How can a small protein grip a surface that mixes oily side chains with charged ones? This site on an AraC effector-binding domain-containing protein from Bacteroidales presents aromatic rings and methionines interspersed with glutamates. A binder has to cover the nonpolar groups while leaving the charges either a partner or access to water.

Target sequence: MKINSTEIKNLEQIKTIAISHTGDYSGIGNVFEKLAAWAGANNLWEASPKMAGVYHDDPMNTPVEKLRSEACLEDLSGIEPENGMKRYTISGGKYYVMQVEVTMGEYDEAWKKVYVDINEKGYECDSRDHYELYLSCAGDVQDPNAPWVVELRIPLK

The starting design is a 66-residue minibinder that meets the site with its first helix and its first and third strands: QELSEGEESMVEIAAQLSFRARVGDPSLKVVSAEFSVEERDGKLYLRIRFYNADGNQVDETVILLR

Predicted starting complex, target first:
Amino acid sequence: MKINSTEIKNLEQIKTIAISHTGDYSGIGNVFEKLAAWAGANNLWEASPKMAGVYHDDPMNTPVEKLRSEACLEDLSGIEPENGMKRYTISGGKYYVMQVEVTMGEYDEAWKKVYVDINEKGYECDSRDHYELYLSCAGDVQDPNAPWVVELRIPLK
Amino acid sequence: QELSEGEESMVEIAAQLSFRARVGDPSLKVVSAEFSVEERDGKLYLRIRFYNADGNQVDETVILLR
């Protein structure tokens, strides 16, 4: 895992179409695949909408089968969600933003690191959404071991 | 089969998320993948084939691009 940057930013809200996932957070990839396919079927890819994962529950305090997350696609067109999808707004405001390069097995390590960093710096999280923003590949996109550039976005008071 | 900049960017994200769905699955043991862009009946598709260490295809996904 590589940390590219950390900073405090004032971010815009993101209006999204989302699919809720219940269960182990490792399963969110299947939900995102459904959302991406729907986006392709509706010609939404050309506009490069953001995709984000929102994580509602601390795995240390919630049984794995009850963990709640949202797979989110930015809504740039105002399209109506289809059955099983919903409108979901990720709030704007002040965030601690950590950009990382991670392989598929390093997401948990990255999340642990961002919370340790926030605590060591004396910042306080607020009750808004904690989310991953997916940016790009830092290697060959066809290599399953390539690192991926993501932002961990943690809301601050 | 020319992709826009926006479509190319979304291919990267979709690939990351498709790998995330599969690379952690011990029953699949994915070690490599092959992408192809295919046109059929005026529609454009991304096909991703996933392979294990023996070179066997263990999974596949097809995503409509437009």

All structures and binding outcomes here come from computation, not measurement. Each mutant is made from, and compared with, the working design, meaning the best variant so far.

What does F35N, in the binder's first strand, do?

Prediction: Binding is essentially unchanged, and the starting design stays. Phe35 lies against target Val141 and Gln142 and hydrogen bonds to the latter through its backbone. Asparagine keeps no lasting contact, which suggests that these interactions are dispensable.

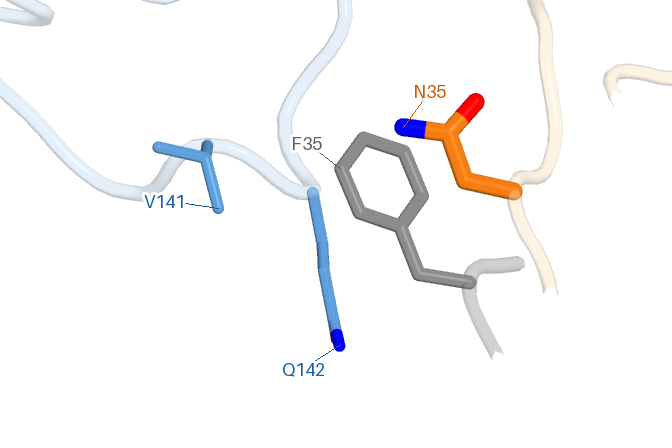
F35N beside target Val141 and Gln142, with the old side chain gray, the new one orange and target residues blue. These views use one predicted model apiece and draw its polar contacts as dashes; the description keeps to bonds found in a majority of the models.

What if two helix positions grow together, as in G6L/F19W?

Prediction: The effect is negative. Leu6 loses the backbone hydrogen bond from glycine to target Ser48. Trp19 still meets target Met104 and the loop from Gln142 to Pro144, but lacks phenylalanine's contact with target Trp148. Either mutation could be responsible.

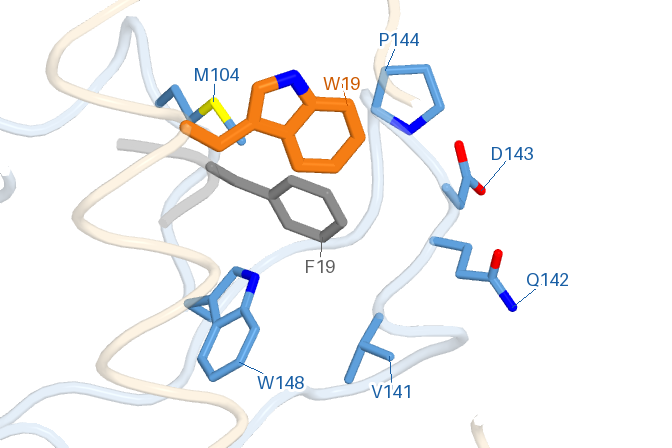
F19W among target Met104, Pro144 and Trp148.

Can one positive charge replace another on the helix, through R22K?

Prediction: Binding is reduced. Arg22 forms a salt bridge with target Glu33, whereas lysine only grazes that residue and target Asn30. Arginine's longer reach and broad, hydrogen-bonding tip probably matter as well as its charge.

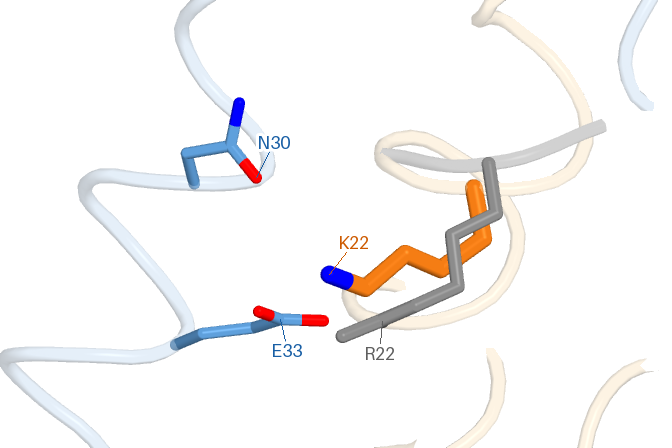
R22K near target Asn30 and Glu33.

How does F19I/L64F fare, removing a ring from the helix and adding one to the third strand?

Prediction: This pair has a negative effect. Ile19 only brushes target Met104, giving up phenylalanine's broad packing, and Phe64 loses leucine's fit against target Gly40 and Ala41. Both positions remain hydrophobic, so shape seems to matter at one or both.

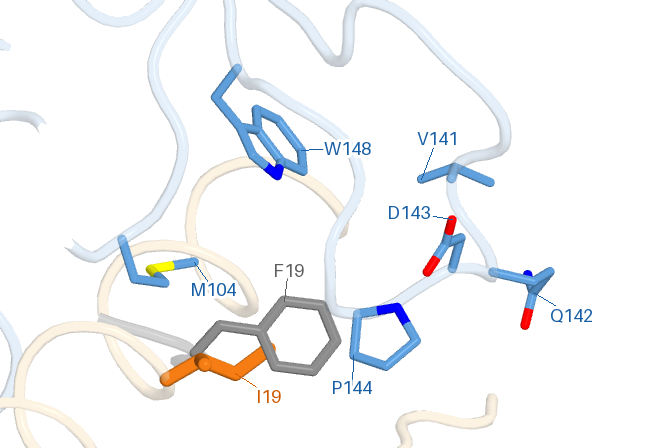
F19I with target Met104, Pro144 and Trp148.

What follows from E7K/F19V, a charge reversal and a smaller side chain on the helix?

Prediction: Binding is greatly reduced. In the working design, Glu7 rests on target Trp45 and Phe19 spans target Met104, Pro144 and Trp148. The mutant cannot be placed reliably on the target, so no new contacts explain the result. Losing the ring may contribute, but Phe19 is never changed alone.

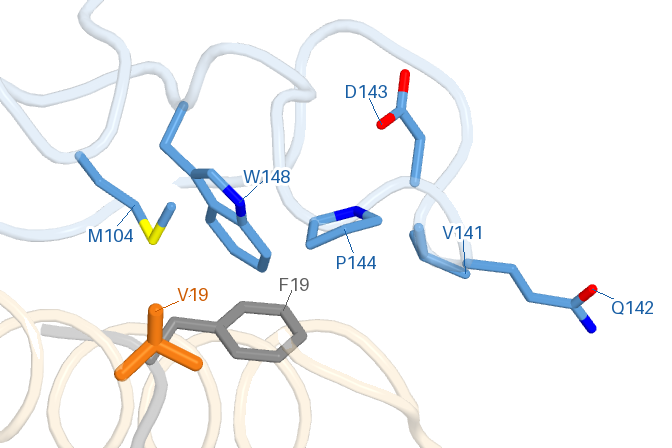
F19V shown with target Met104, Pro144 and Trp148.

What about G6R, which puts a long, charged side chain early in the helix?

Prediction: The effect on binding is negative. Arg6 hydrogen bonds to target Ser48, as glycine does, and also to the backbone of target Glu46. However, binder Glu7 leaves target Trp45, and binder Met10 leaves target Ser48 and Pro49. The added bond may not repay the disturbed packing.

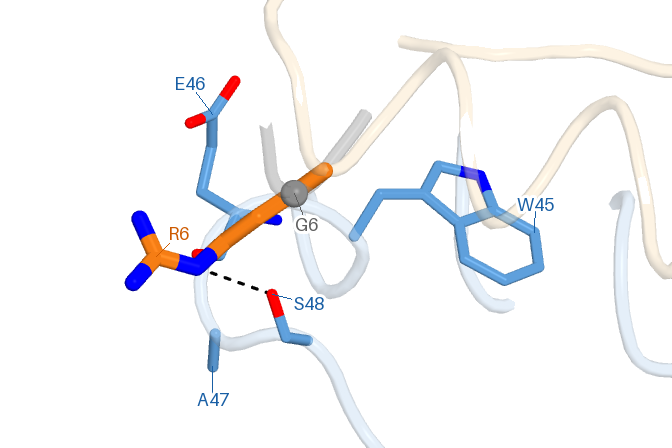
G6R beside target Trp45, Glu46 and Ser48.

How does the first strand take S32R/A33Y?

Prediction: Binding is improved, and this mutant becomes the working design. Ala33 hardly reaches the target, while tyrosine hydrogen bonds to the backbone of target Val141. Binder position 32 only skims target Pro144 before and after. Tyrosine looks the likelier contributor, but the mutations arrive together and helix contacts shift too.

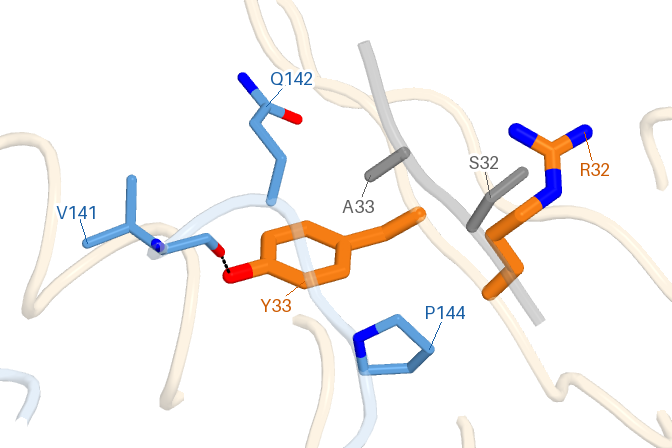
S32R/A33Y near target Val141, Gln142 and Pro144.

What comes of S4K/L65N, in a binder loop and the third strand?

Prediction: Together they reduce binding. Lys4 forms a salt bridge with target Glu46, which serine scarcely reaches, but Asn65 gives up leucine's packing against target Trp45. An exposed salt bridge competes with water and plausibly cannot offset the lost hydrophobic contact.

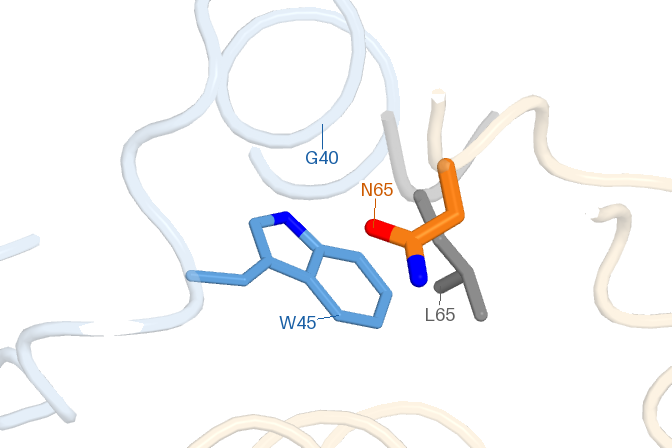
L65N beside target Gly40 and Trp45.

Does Q16F, an aromatic ring in the middle of the helix, make a difference?

Prediction: Binding stays about the same, so glutamine remains. Both residues lie against target Met104 and Trp148. Phenylalanine replaces the hydrogen bond to target Tyr107 with packing on that residue, apparently an even trade here.

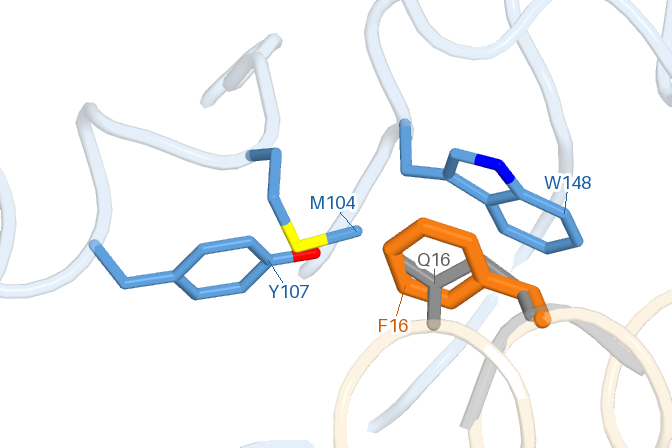
Q16F among target Met104, Tyr107 and Trp148.

What happens one helical turn along, with R20V?

Prediction: The effect is strongly negative. Arg20 lies along target Met104 and Tyr107 and forms a salt bridge with target Glu132. Valine retains only the Met104 contact. This part of the site appears to need a long side chain ending in a positive charge.

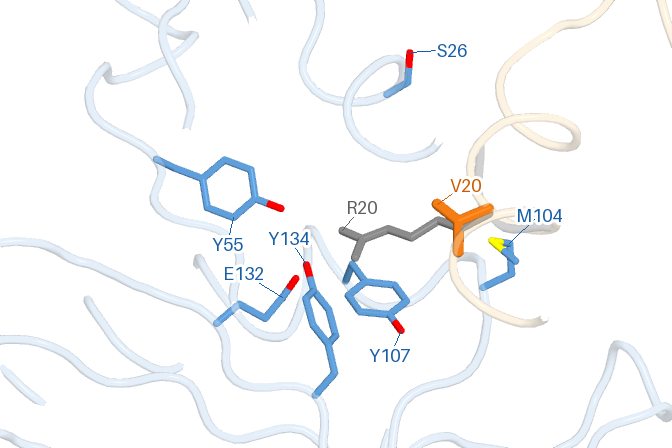
R20V with target Met104, Tyr107 and Glu132.

What does G6A/E34T do, changing both the helix and the first strand?

Prediction: The effect is neutral, and neither mutation is kept. Ala6 settles against target Glu46, which glycine only brushes in this working design. Binder position 34 has little contact with target Gln142 either way, so it probably has little to lose.

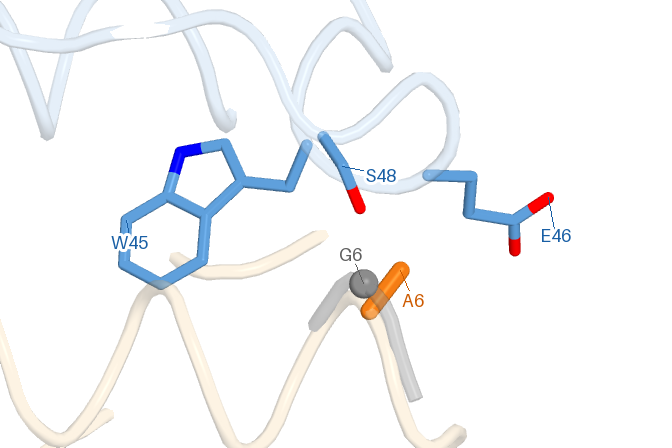
G6A near target Trp45, Glu46 and Ser48.

What if Y33F removes the hydroxyl from the first strand's tyrosine?

Prediction: Binding is about unchanged, and Tyr33 stays. The hydrogen bond to the backbone of target Val141 disappears, and the ring rests on target Gln142 instead. That bond therefore seems replaceable by packing.

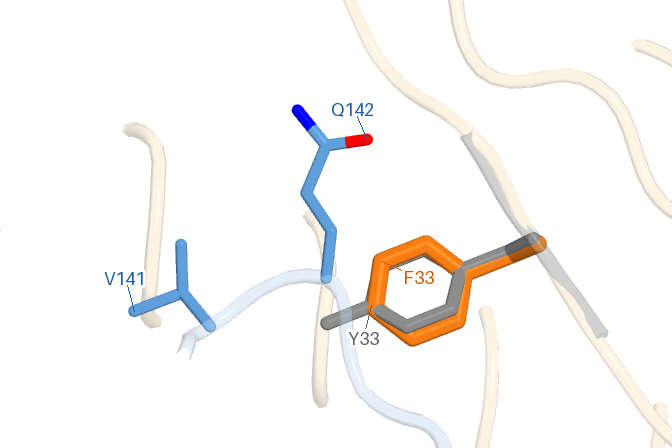
Y33F beside target Val141 and Gln142.

How does the helix respond to the modest enlargement A15V?

Prediction: The effect is positive, and Val15 joins the working design. Alanine makes no lasting contact, whereas valine reaches target Val141 and Trp148, probably filling a small hydrophobic gap. Binder Tyr33 also gains packing against target Pro144 and Trp148.

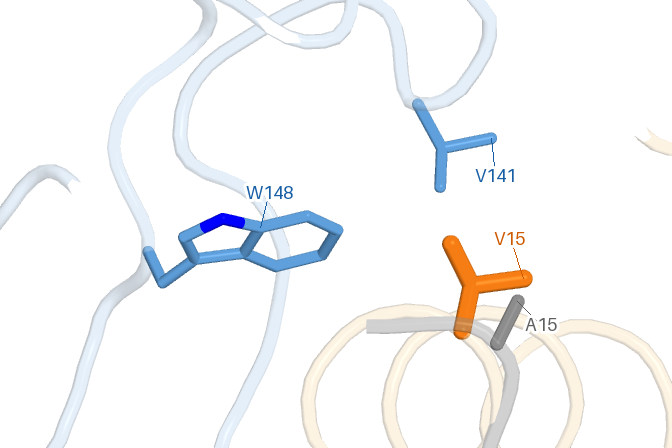
A15V with target Val141 and Trp148.

What does Q16F do now, with Val15 next door?

Prediction: This time binding is reduced. Phe16 trades glutamine's hydrogen bond to target Tyr107 for wider packing across target Met104, Tyr107 and Tyr134, but binder Val15 loses target Val141 and Trp148. The two enlarged neighbors may compete for room, which would explain why the same mutation is tolerated beside alanine.

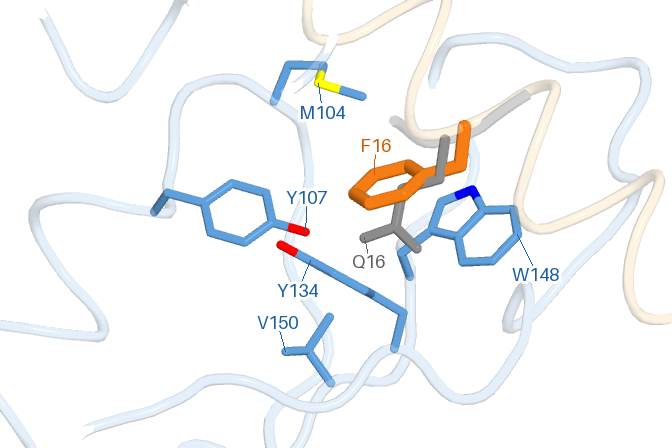
Q16F among target Met104, Tyr107, Tyr134 and Trp148.

And Q16Y, which offers both a ring and a hydroxyl?

Prediction: The effect is again negative, so Gln16 stays. Tyrosine keeps a hydrogen bond to target Tyr107 and packs much as phenylalanine does. Yet binder Val15 loses target Val141, and binder Ile13 loses target Tyr134, which again suggests crowding.

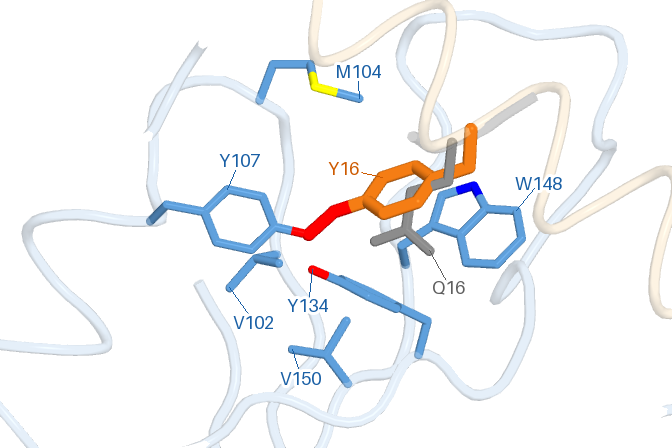
Q16Y among target Met104, Tyr107, Tyr134 and Trp148.

How does a compact polar residue fare early in the helix, in G6N?

Prediction: There is no clear change in binding, and glycine is retained. Asn6 turns glancing contacts into packing against target Glu46 and Ser48, with a hydrogen bond to the Glu46 backbone. Binder Leu46 and Ile63 meanwhile lose target Trp45, perhaps canceling the gain.

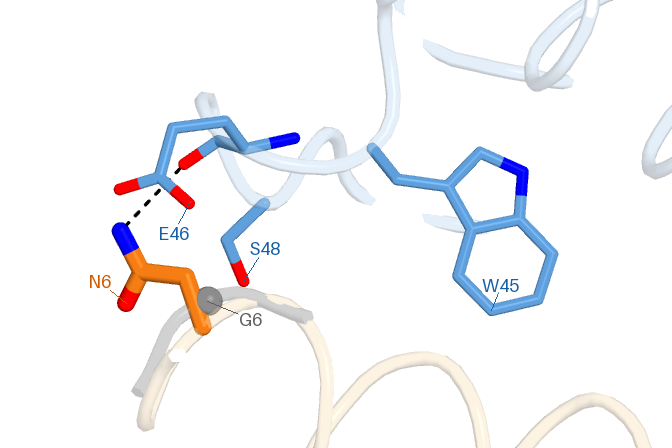
G6N beside target Trp45, Glu46 and Ser48.

What if E12A/Y33F strips polar groups from both the helix and the first strand?

Prediction: Binding holds roughly level, and the working design stands. Binder Glu12 and Tyr33 hydrogen bond to the target backbone at Cys137 and Val141, respectively, and both bonds go. Ala12 makes little contact, while Phe33 spreads over target Gln142 to Pro144 and Trp148. Neither bond appears essential.

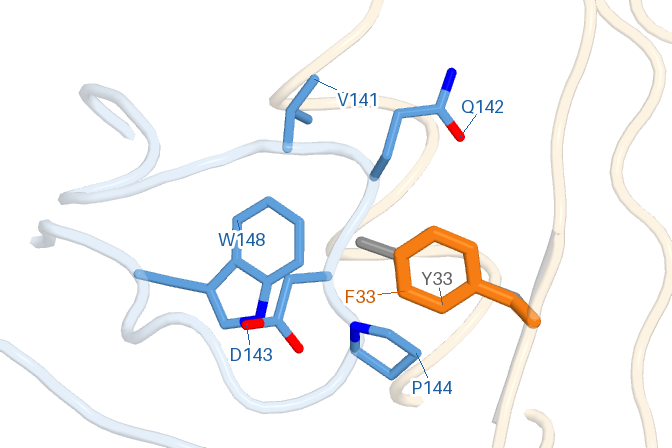
Y33F with target Gln142, Asp143, Pro144 and Trp148.

What does a long, flexible side chain do in mid-helix, through A14M?

Prediction: Binding is improved, and Met14 is kept. Alanine only grazes target Trp45, whereas methionine reaches target Phe32, Glu33, Ala36 and Met51. Filling this largely nonpolar recess probably outweighs the contacts lost by binder Glu7 and Met10.

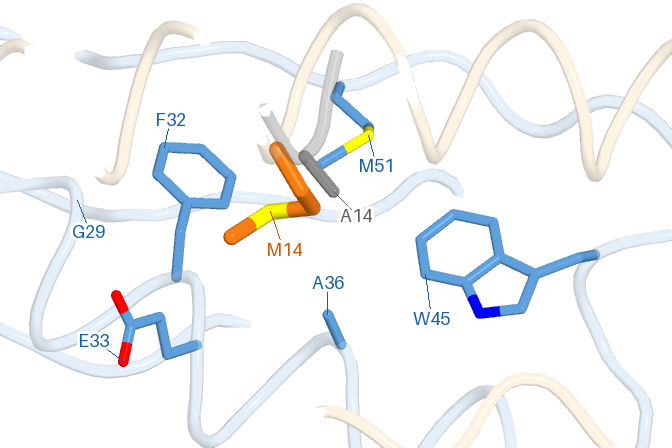
A14M among target Phe32, Glu33, Ala36 and Met51.

The best design overall carries A14M/A15V/S32R/A33Y. Its predicted binding is greatly improved over the start, and its interface is modelled with confidence.

Final sequence: QELSEGEESMVEIMVQLSFRARVGDPSLKVVRYEFSVEERDGKLYLRIRFYNADGNQVDETVILLR

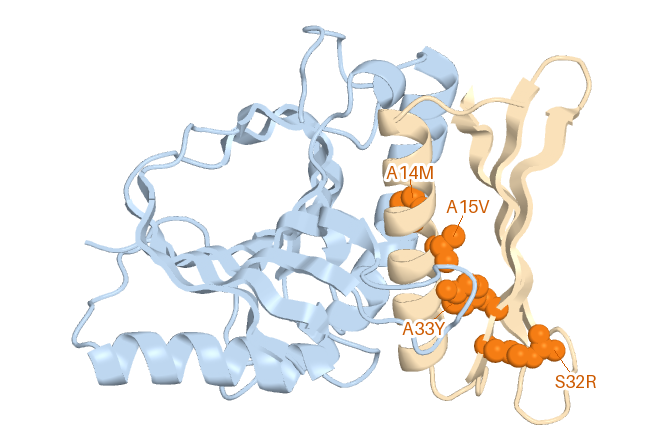
The final complex, with the target pale blue, the binder pale orange and side chains that differ from the start as orange spheres.

What, then, does this target want? The predictions favor a helix that combines fitted hydrophobic side chains with long positive ones. Binder Met14 occupies the recess by target Phe32 and Met51, and binder Val15 meets target Val141. Binder Arg20 and Arg22 pair with target Glu132 and Glu33, respectively, and even lysine falls short at position 22. On the binder's first strand, the predictions favor Arg32 together with an aromatic residue at 33, whose hydroxyl is optional.

They also favor keeping binder Phe19, Leu64 and Leu65, although that evidence comes only from paired mutations. In the binder, they argue against shortening Arg20, placing a large side chain at position 6, or putting a ring at 16 beside Val15. An added contact is not expected to improve binding by itself, so judge each mutation together with what its neighbors give up.